Biochemist: What is the target, and where does the binder sit?

Structural biologist: It is a RelE/ParE family toxin from a type II toxin-antitoxin system of Actinomycetes. The site is a mostly helical surface mixing hydrophobic and charged side chains. All structures and binding effects here are computed, not measured.

Biochemist: The target reads: MSDRYDLLVARPARRALTQELPIKIAMAVWELLDGALRNDPYRVGKPLRDPFVGQWVARRSSYRVRYRIDEDKHAVVVLDVRARADAYHPRRA

The starting binder, a nanobody, reads: DVQLVESGGGLVQPGGSLRLSCAASESILSVLFLAWYRQGPGEQRELVAVIADSGRADYADSVKGRFTISRDNAKNMVYLLMSNLRPEDTAVYYCNRAPGDPWGQGTQVTVSS

Computed backbone of the complex, before any changes:
Amino acid sequence: MSDRYDLLVARPARRALTQELPIKIAMAVWELLDGALRNDPYRVGKPLRDPFVGQWVARRSSYRVRYRIDEDKHAVVVLDVRARADAYHPRRA
Amino acid sequence: DVQLVESGGGLVQPGGSLRLSCAASESILSVLFLAWYRQGPGEQRELVAVIADSGRADYADSVKGRFTISRDNAKNMVYLLMSNLRPEDTAVYYCNRAPGDPWGQGTQVTVSS
């Protein structure tokens, strides 16, 4: 079987996914988390600098995900999920 | 692995009702999203309804006001109550995590006079 990372979702990110985000955006985020992020978290996003050294961000057109990689546990910890403002209010369309 | 088995489909007249059931092999308490999908003849599989572990639900526009998704975490069950069924609702219905893979066998719903 593959050596996929375990996925851990911190409470603020879980709240965003289940309660705050439009459900279509939340499902797209979950697809990324449970798929590509678990398969290769180093390729999916980019590392952050101070003051967030050790954390990573994955950006897509309608959302971004902040996470860290715990190699000791072979896990990705999802810290924060946010929608991009233009995804809520596509006024230019 | 959580296995999900659909049941409750059948033949029904337009305007009728059916309740689909989805039994999970393991606890669904930690499953963030559970959903019903459907696939009509020659069509792509489409999301019909989704329910989060918080109880928040959403629906495809084509079924809003007619279908209700629910989950019973204690019994490890997901339900889809379908009312005012139309011939266009004819499809194989699947229950899964959202997004999910692999898919079960589904349950056939046929709406015909």

Numbering is sequential along each chain, and every swap is in the binder. What comes of threonine in place of Phe33, proline in place of Arg56 and glycine in place of Ala98?

Structural biologist: A predicted loss, so the start remains the baseline, our best design so far. There, Phe33 in CDR1 rests against target Trp30, Arg56 in CDR2 hydrogen-bonds to the target backbone at Thr18 and Leu21, and Ala98 in CDR3 grazes target Met27 and Trp30. Proline cannot donate those bonds, but the variant has no reliable placement to show what matters.

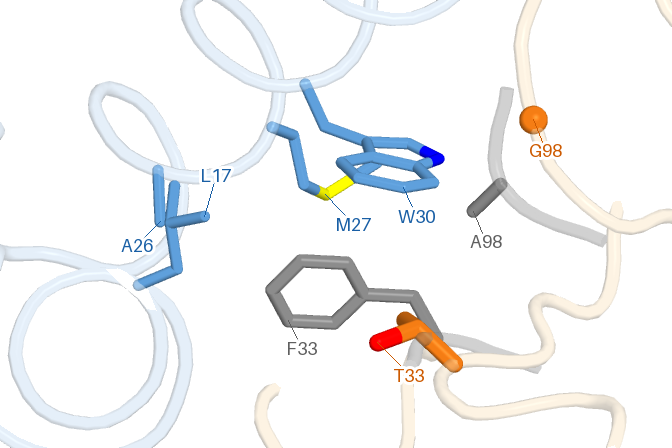
Threonine in place of Phe33 and glycine in place of Ala98, overlaid on the earlier pose, with old side chains gray, new ones orange and target Met27 and Trp30 blue. Only one of the repeated predictions is pictured each time, with dashes for its possible hydrogen bonds; only those that persist from model to model count as bonds in the text.

Biochemist: And leucine in place of Ala52, with serine in place of Asp53?

Structural biologist: Predicted binding hardly moves, and the baseline stays. In CDR2, leucine lies against target Thr18 and Ile23, where alanine only brushed Thr18. Serine gives up the salt bridge to target Arg14, and binder Val50 and Arg56 lose some packing, so gains and losses may cancel.

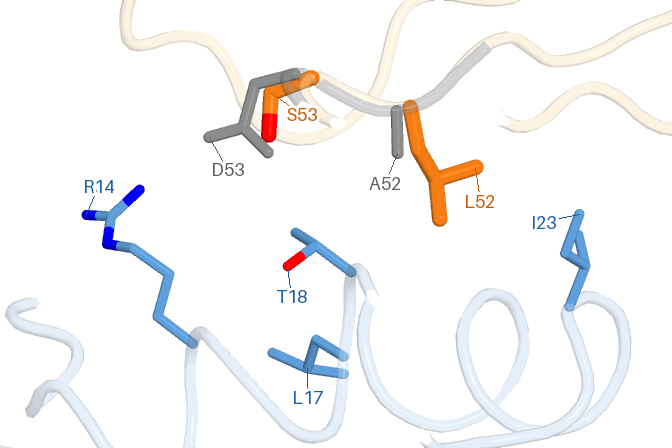
Leucine in place of Ala52 and serine in place of Asp53, with target Arg14, Thr18 and Ile23.

Biochemist: What about asparagine in place of Arg56 and glycine in place of Pro99?

Structural biologist: No real change is expected, and neither is kept. The shorter asparagine still bonds to the target backbone at Thr18, but not Leu21. In CDR3, glycine loses proline's packing against target Trp30 and Glu31, while binder Phe33 gains target Leu17, perhaps compensating.

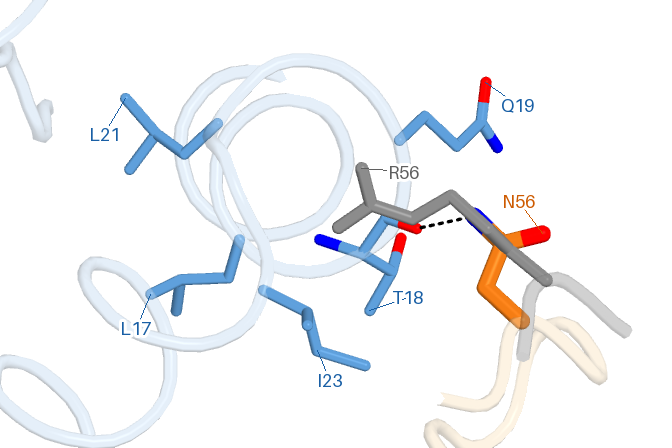
Asparagine in place of Arg56, with target Thr18, Gln19 and Leu21.

Biochemist: Suppose we have isoleucine in place of Leu32 and aspartate in place of Ala52?

Structural biologist: That is expected to hurt, so the baseline holds. Leu32 in CDR1 nestles among target Arg14, Leu17, Thr18 and Trp30. The new contacts are uncertain, but isoleucine's branching may fit poorly, or aspartate may bring a charge too near that hydrophobic patch.

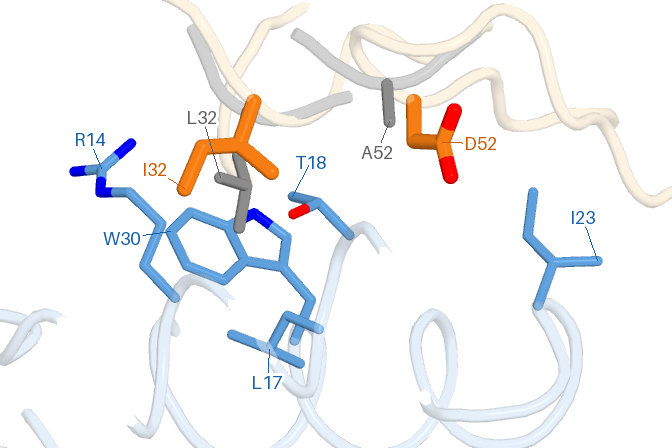
Isoleucine in place of Leu32 and aspartate in place of Ala52, with target Leu17, Thr18 and Trp30.

Biochemist: How about serine in place of Leu29, threonine in place of Ala57 and phenylalanine in place of Pro99?

Structural biologist: By the model, it is about as likely to bind, and nothing carries forward. Position 29 loses a faint contact with target Arg14, and 57 gains one with target Ile23. Despite its size, phenylalanine only skims target Trp30 and Asp34, where proline sat against Trp30 and Glu31.

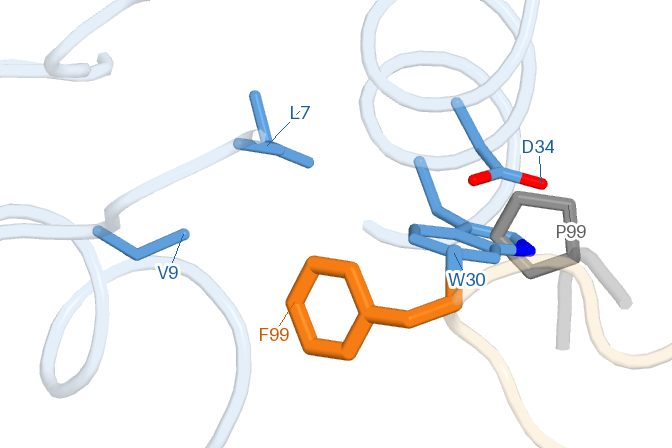
Phenylalanine in place of Pro99, the old binder overlaid on the new pose, with target Trp30 and Asp34.

Biochemist: And alanine in place of Asp53, with valine in place of Ala98?

Structural biologist: This step is predicted to improve binding and becomes the baseline. Valine turns a glancing contact with target Met27 into real packing, and its backbone hydrogen-bonds to target Trp30. Ala53 has no lasting contact, so the salt bridge to target Arg14 appears dispensable. A better hydrophobic fit at 98 is plausible, though neither swap is tested alone.

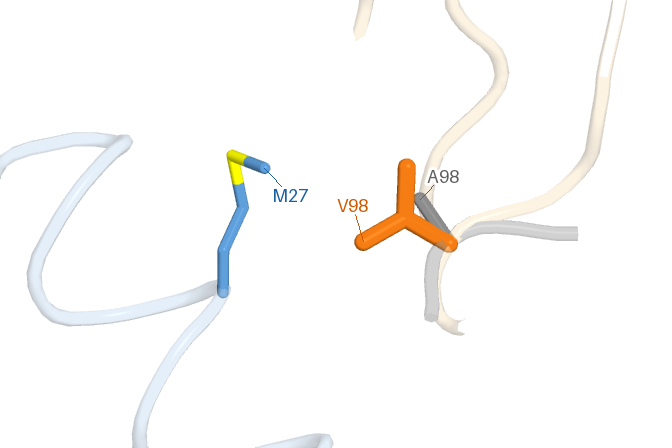
Valine in place of Ala98, with target Met27.

Biochemist: What follows from tryptophan in place of Ala53 and tyrosine in place of Arg56?

Structural biologist: The pair is predicted to impair binding and is dropped. In the baseline, Arg56 lies along target Gln19 and Ile23 and bonds to the backbone of Leu21, while Ala53 is free of the target. Bulky rings may crowd CDR2, but the variant cannot be placed with confidence.

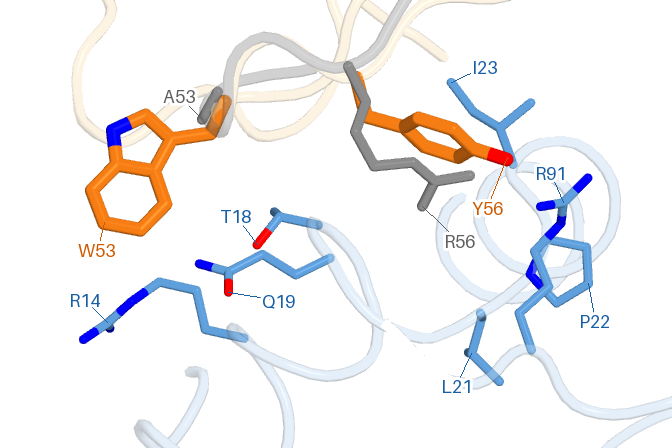
Tyrosine in place of Arg56 and tryptophan in place of Ala53, with target Arg14, Gln19, Leu21 and Ile23.

Biochemist: What about tryptophan in place of Phe33 and threonine in place of Val98?

Structural biologist: The model makes that less likely to bind, so neither stays. Phe33 now meets target Ala26, Met27 and Trp30, and Val98 shares that methionine. With no trustworthy new pose, I can only infer that tryptophan is too large or threonine's hydroxyl too polar for this patch.

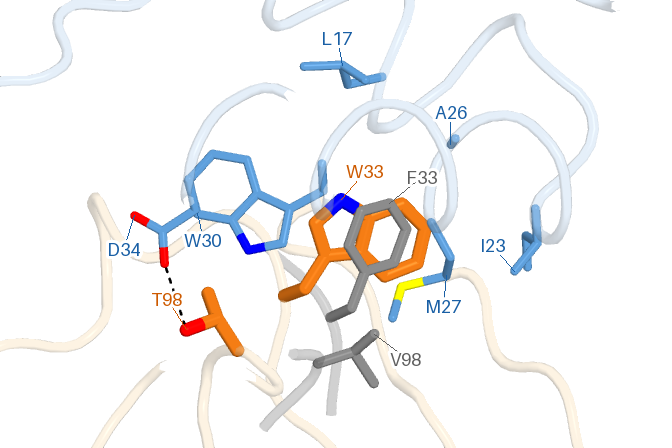
Tryptophan in place of Phe33 and threonine in place of Val98, with target Ala26, Met27 and Trp30.

Biochemist: And glutamate in place of both Ser30 and Arg56?

Structural biologist: A predicted loss, leaving the baseline unchanged. Ser30 in CDR1 has no stable target contact, whereas Arg56 donates a hydrogen bond to the target backbone. A charged glutamate cannot do that, which may explain the result, although the variant's position is unresolved.

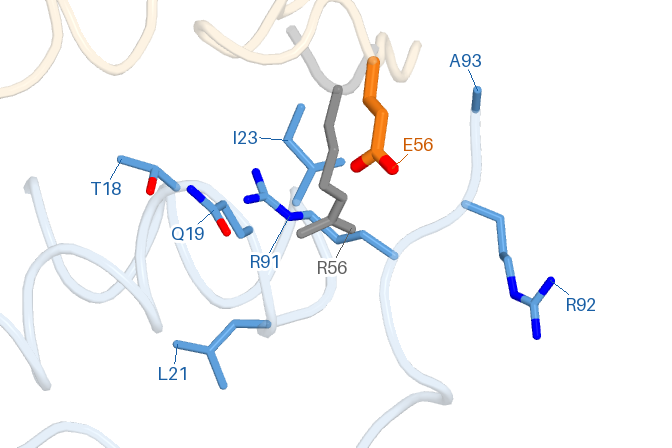
Glutamate in place of Arg56, with target Gln19, Leu21 and Ile23.

Biochemist: How does asparagine in place of Leu32 fare, with methionine in place of Phe33?

Structural biologist: Together they are expected to hurt, and are set aside. Methionine keeps the ring's partners and adds target Ile23. Asparagine, however, only grazes target Thr18 and Trp30, where leucine pressed against the tryptophan, and binder Ser54 and Arg56 lose packing too. A polar residue at 32 is the likelier cause.

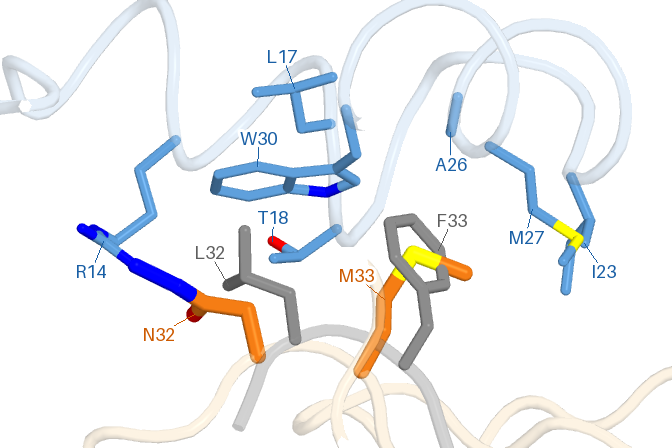
Methionine in place of Phe33 and asparagine in place of Leu32, with target Thr18, Ile23, Met27 and Trp30.

Biochemist: And leucine in place of Phe33, with alanine in place of Ser54?

Structural biologist: Binding is predicted to suffer, so the baseline stands. Ser54 in CDR2 touches target Thr18 and hydrogen-bonds to its backbone. Alanine lacks the hydroxyl, and leucine may cover target Trp30 less well than a ring does, but no dependable structure separates these ideas.

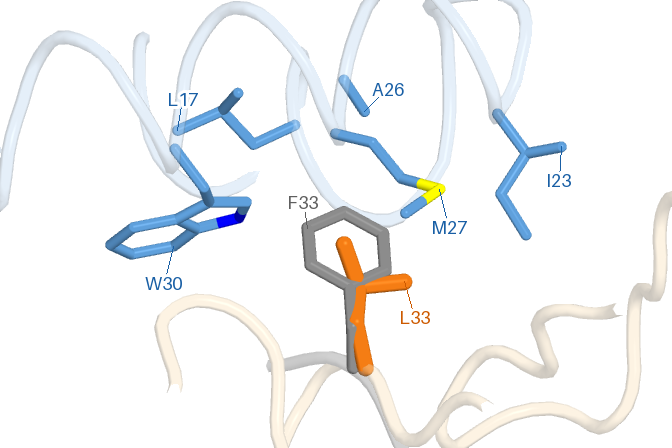
Leucine in place of Phe33, with target Ala26, Met27 and Trp30.

Biochemist: What about glycine in place of Ser30, isoleucine in place of Val31 and asparagine in place of Pro99?

Structural biologist: A large predicted gain, and all three enter the baseline. Proline simply leaned on target Glu31, while asparagine hydrogen-bonds to both the side chain and backbone of target Asp34. Binder Val98 gains packing against target Trp30, and Phe33 trades target Met27 for Leu17. Gly30 just reaches target Arg14 and position 31 still makes no steady contact, so the amide is the likeliest contributor, though CDR1 shape could also matter.

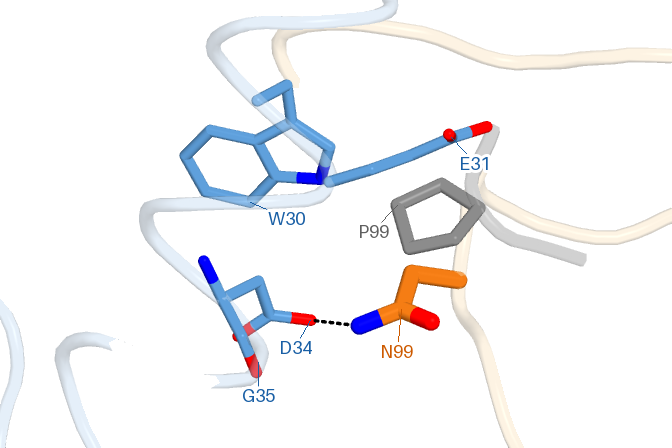
Asparagine in place of Pro99, with target Trp30, Glu31 and Asp34.

Biochemist: Suppose we have phenylalanine in place of Leu29, asparagine in place of Phe33 and glycine in place of Ser54?

Structural biologist: That is far less likely to bind, by the model, and is discarded. Leu29 only brushes target Arg14, but Phe33 sits among target Leu17, Ala26 and Trp30. No credible pose emerges; a polar amide probably suits that patch badly, and glycine removes the hydroxyl facing target Thr18.

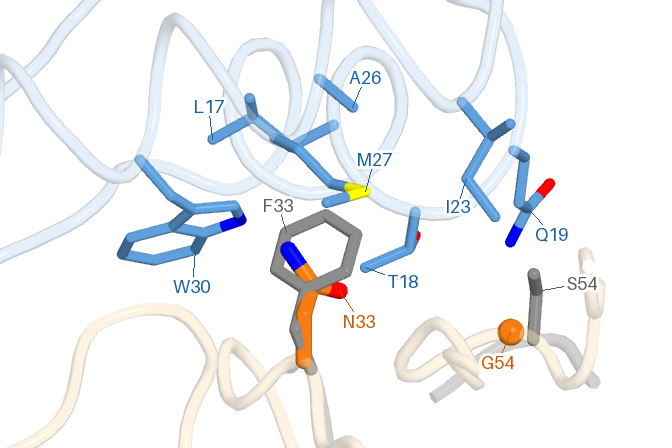
Asparagine in place of Phe33 and glycine in place of Ser54, with target Leu17, Thr18 and Trp30.

Biochemist: And tyrosine in place of Phe33, lysine in place of Arg56 and glycine in place of Asp58?

Structural biologist: This step is expected to hurt badly, so none is retained. The new arrangement is uncertain. Tyrosine may bury a hydroxyl, lysine may not match arginine's bonds to the target backbone at Thr18 and Leu21, and glycine removes a CDR2 side chain that rests on target Ile23.

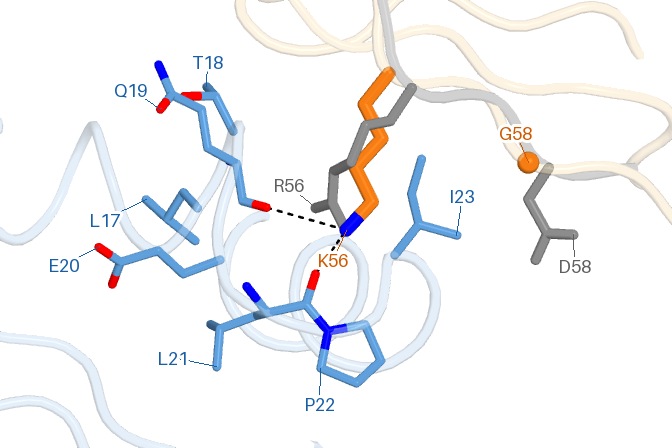
Lysine in place of Arg56 and glycine in place of Asp58, with target Thr18, Leu21 and Ile23.

Biochemist: What comes of lysine in place of Ser54 and leucine in place of Asn99?

Structural biologist: A large predicted loss, and the baseline remains. Lysine lies against target Gln19 and leucine against target Glu31 and Asp34, but their predecessors' hydrogen bonds to target Thr18 and Asp34 vanish. So does the bond from Val98 to target Trp30. Packing seems a poor substitute at these polar spots.

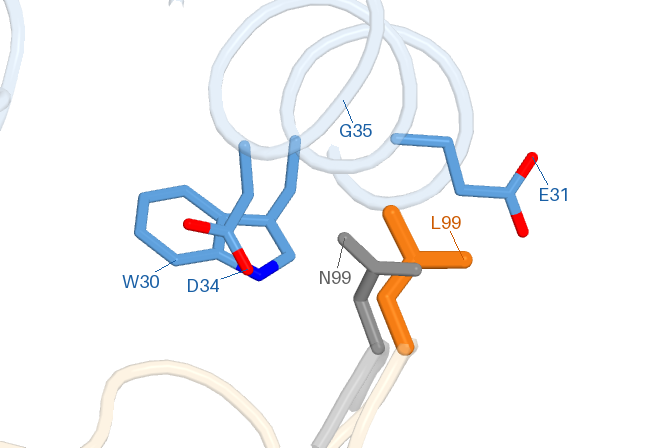
Leucine in place of Asn99, with target Trp30, Glu31 and Asp34.

Biochemist: How about methionine in place of Phe33 and leucine in place of Ala52?

Structural biologist: They are expected to help, and both are kept. Flexible methionine retains target Ala26 and Trp30 while exchanging Leu17 for Met27. Leucine keeps alanine's contact with target Thr18 and extends to Ile23. Each appeared earlier without a gain, so they may work together, or their earlier companion swaps may have masked a benefit.

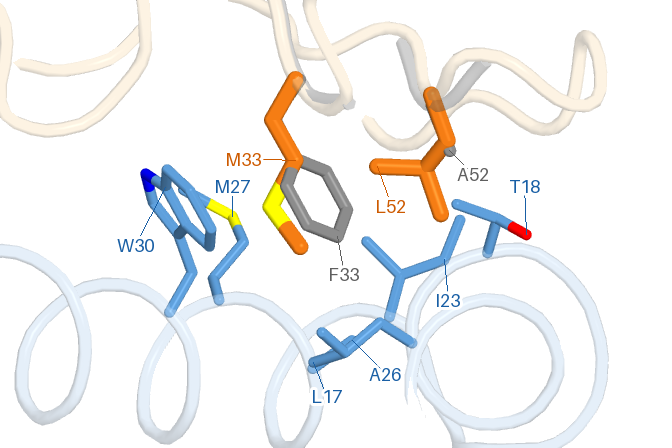
Methionine in place of Phe33 and leucine in place of Ala52, with target Thr18, Ile23, Met27 and Trp30.

Biochemist: Which design is best overall?

Structural biologist: That one, with a confidently modelled interface and far better predicted binding than the start. It carries Gly30, Ile31, Met33, Leu52, Ala53, Val98 and Asn99, and reads: DVQLVESGGGLVQPGGSLRLSCAASESILGILMLAWYRQGPGEQRELVAVILASGRADYADSVKGRFTISRDNAKNMVYLLMSNLRPEDTAVYYCNRVNGDPWGQGTQVTVSS

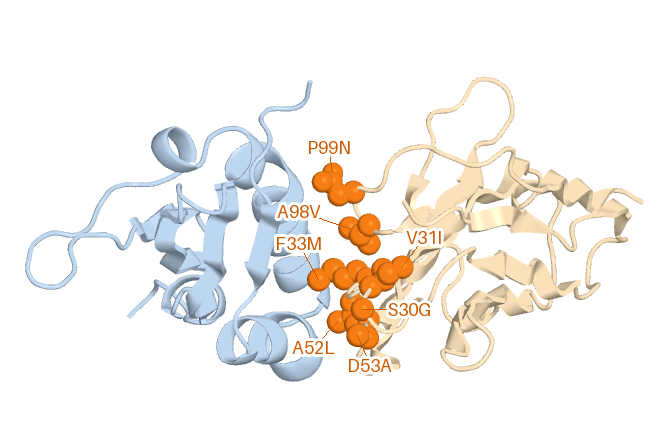
The final complex, target pale blue and binder pale orange, with side chains that differ from the start as orange spheres.

Biochemist: So what does this target want from a binder?

Structural biologist: The predictions favor a hydrophobic centre flanked by hydrogen bonds. Binder Leu32, Met33 and Val98 surround target Trp30, and the latter two join framework Leu47 and CDR2 Val50 on target Met27. Binder Leu52 spans target Thr18 and Ile23.

On one flank, they favor a small hydroxyl at 54 and arginine at 56 for the target backbone at Thr18 and Leu21, although asparagine at 56 is tolerated in one combination. Nearby, binder Asp58 forms a salt bridge with target Lys24. On the other flank, they favor an amide at 99 for target Asp34.

Since the swaps come in groups, individual blame is tentative. Still, the predictions disfavor polar side chains at 32, 33, 52 or 98, rings larger than phenylalanine at 33, and swaps that strip the hydrogen bonds from 54, 56 or 99.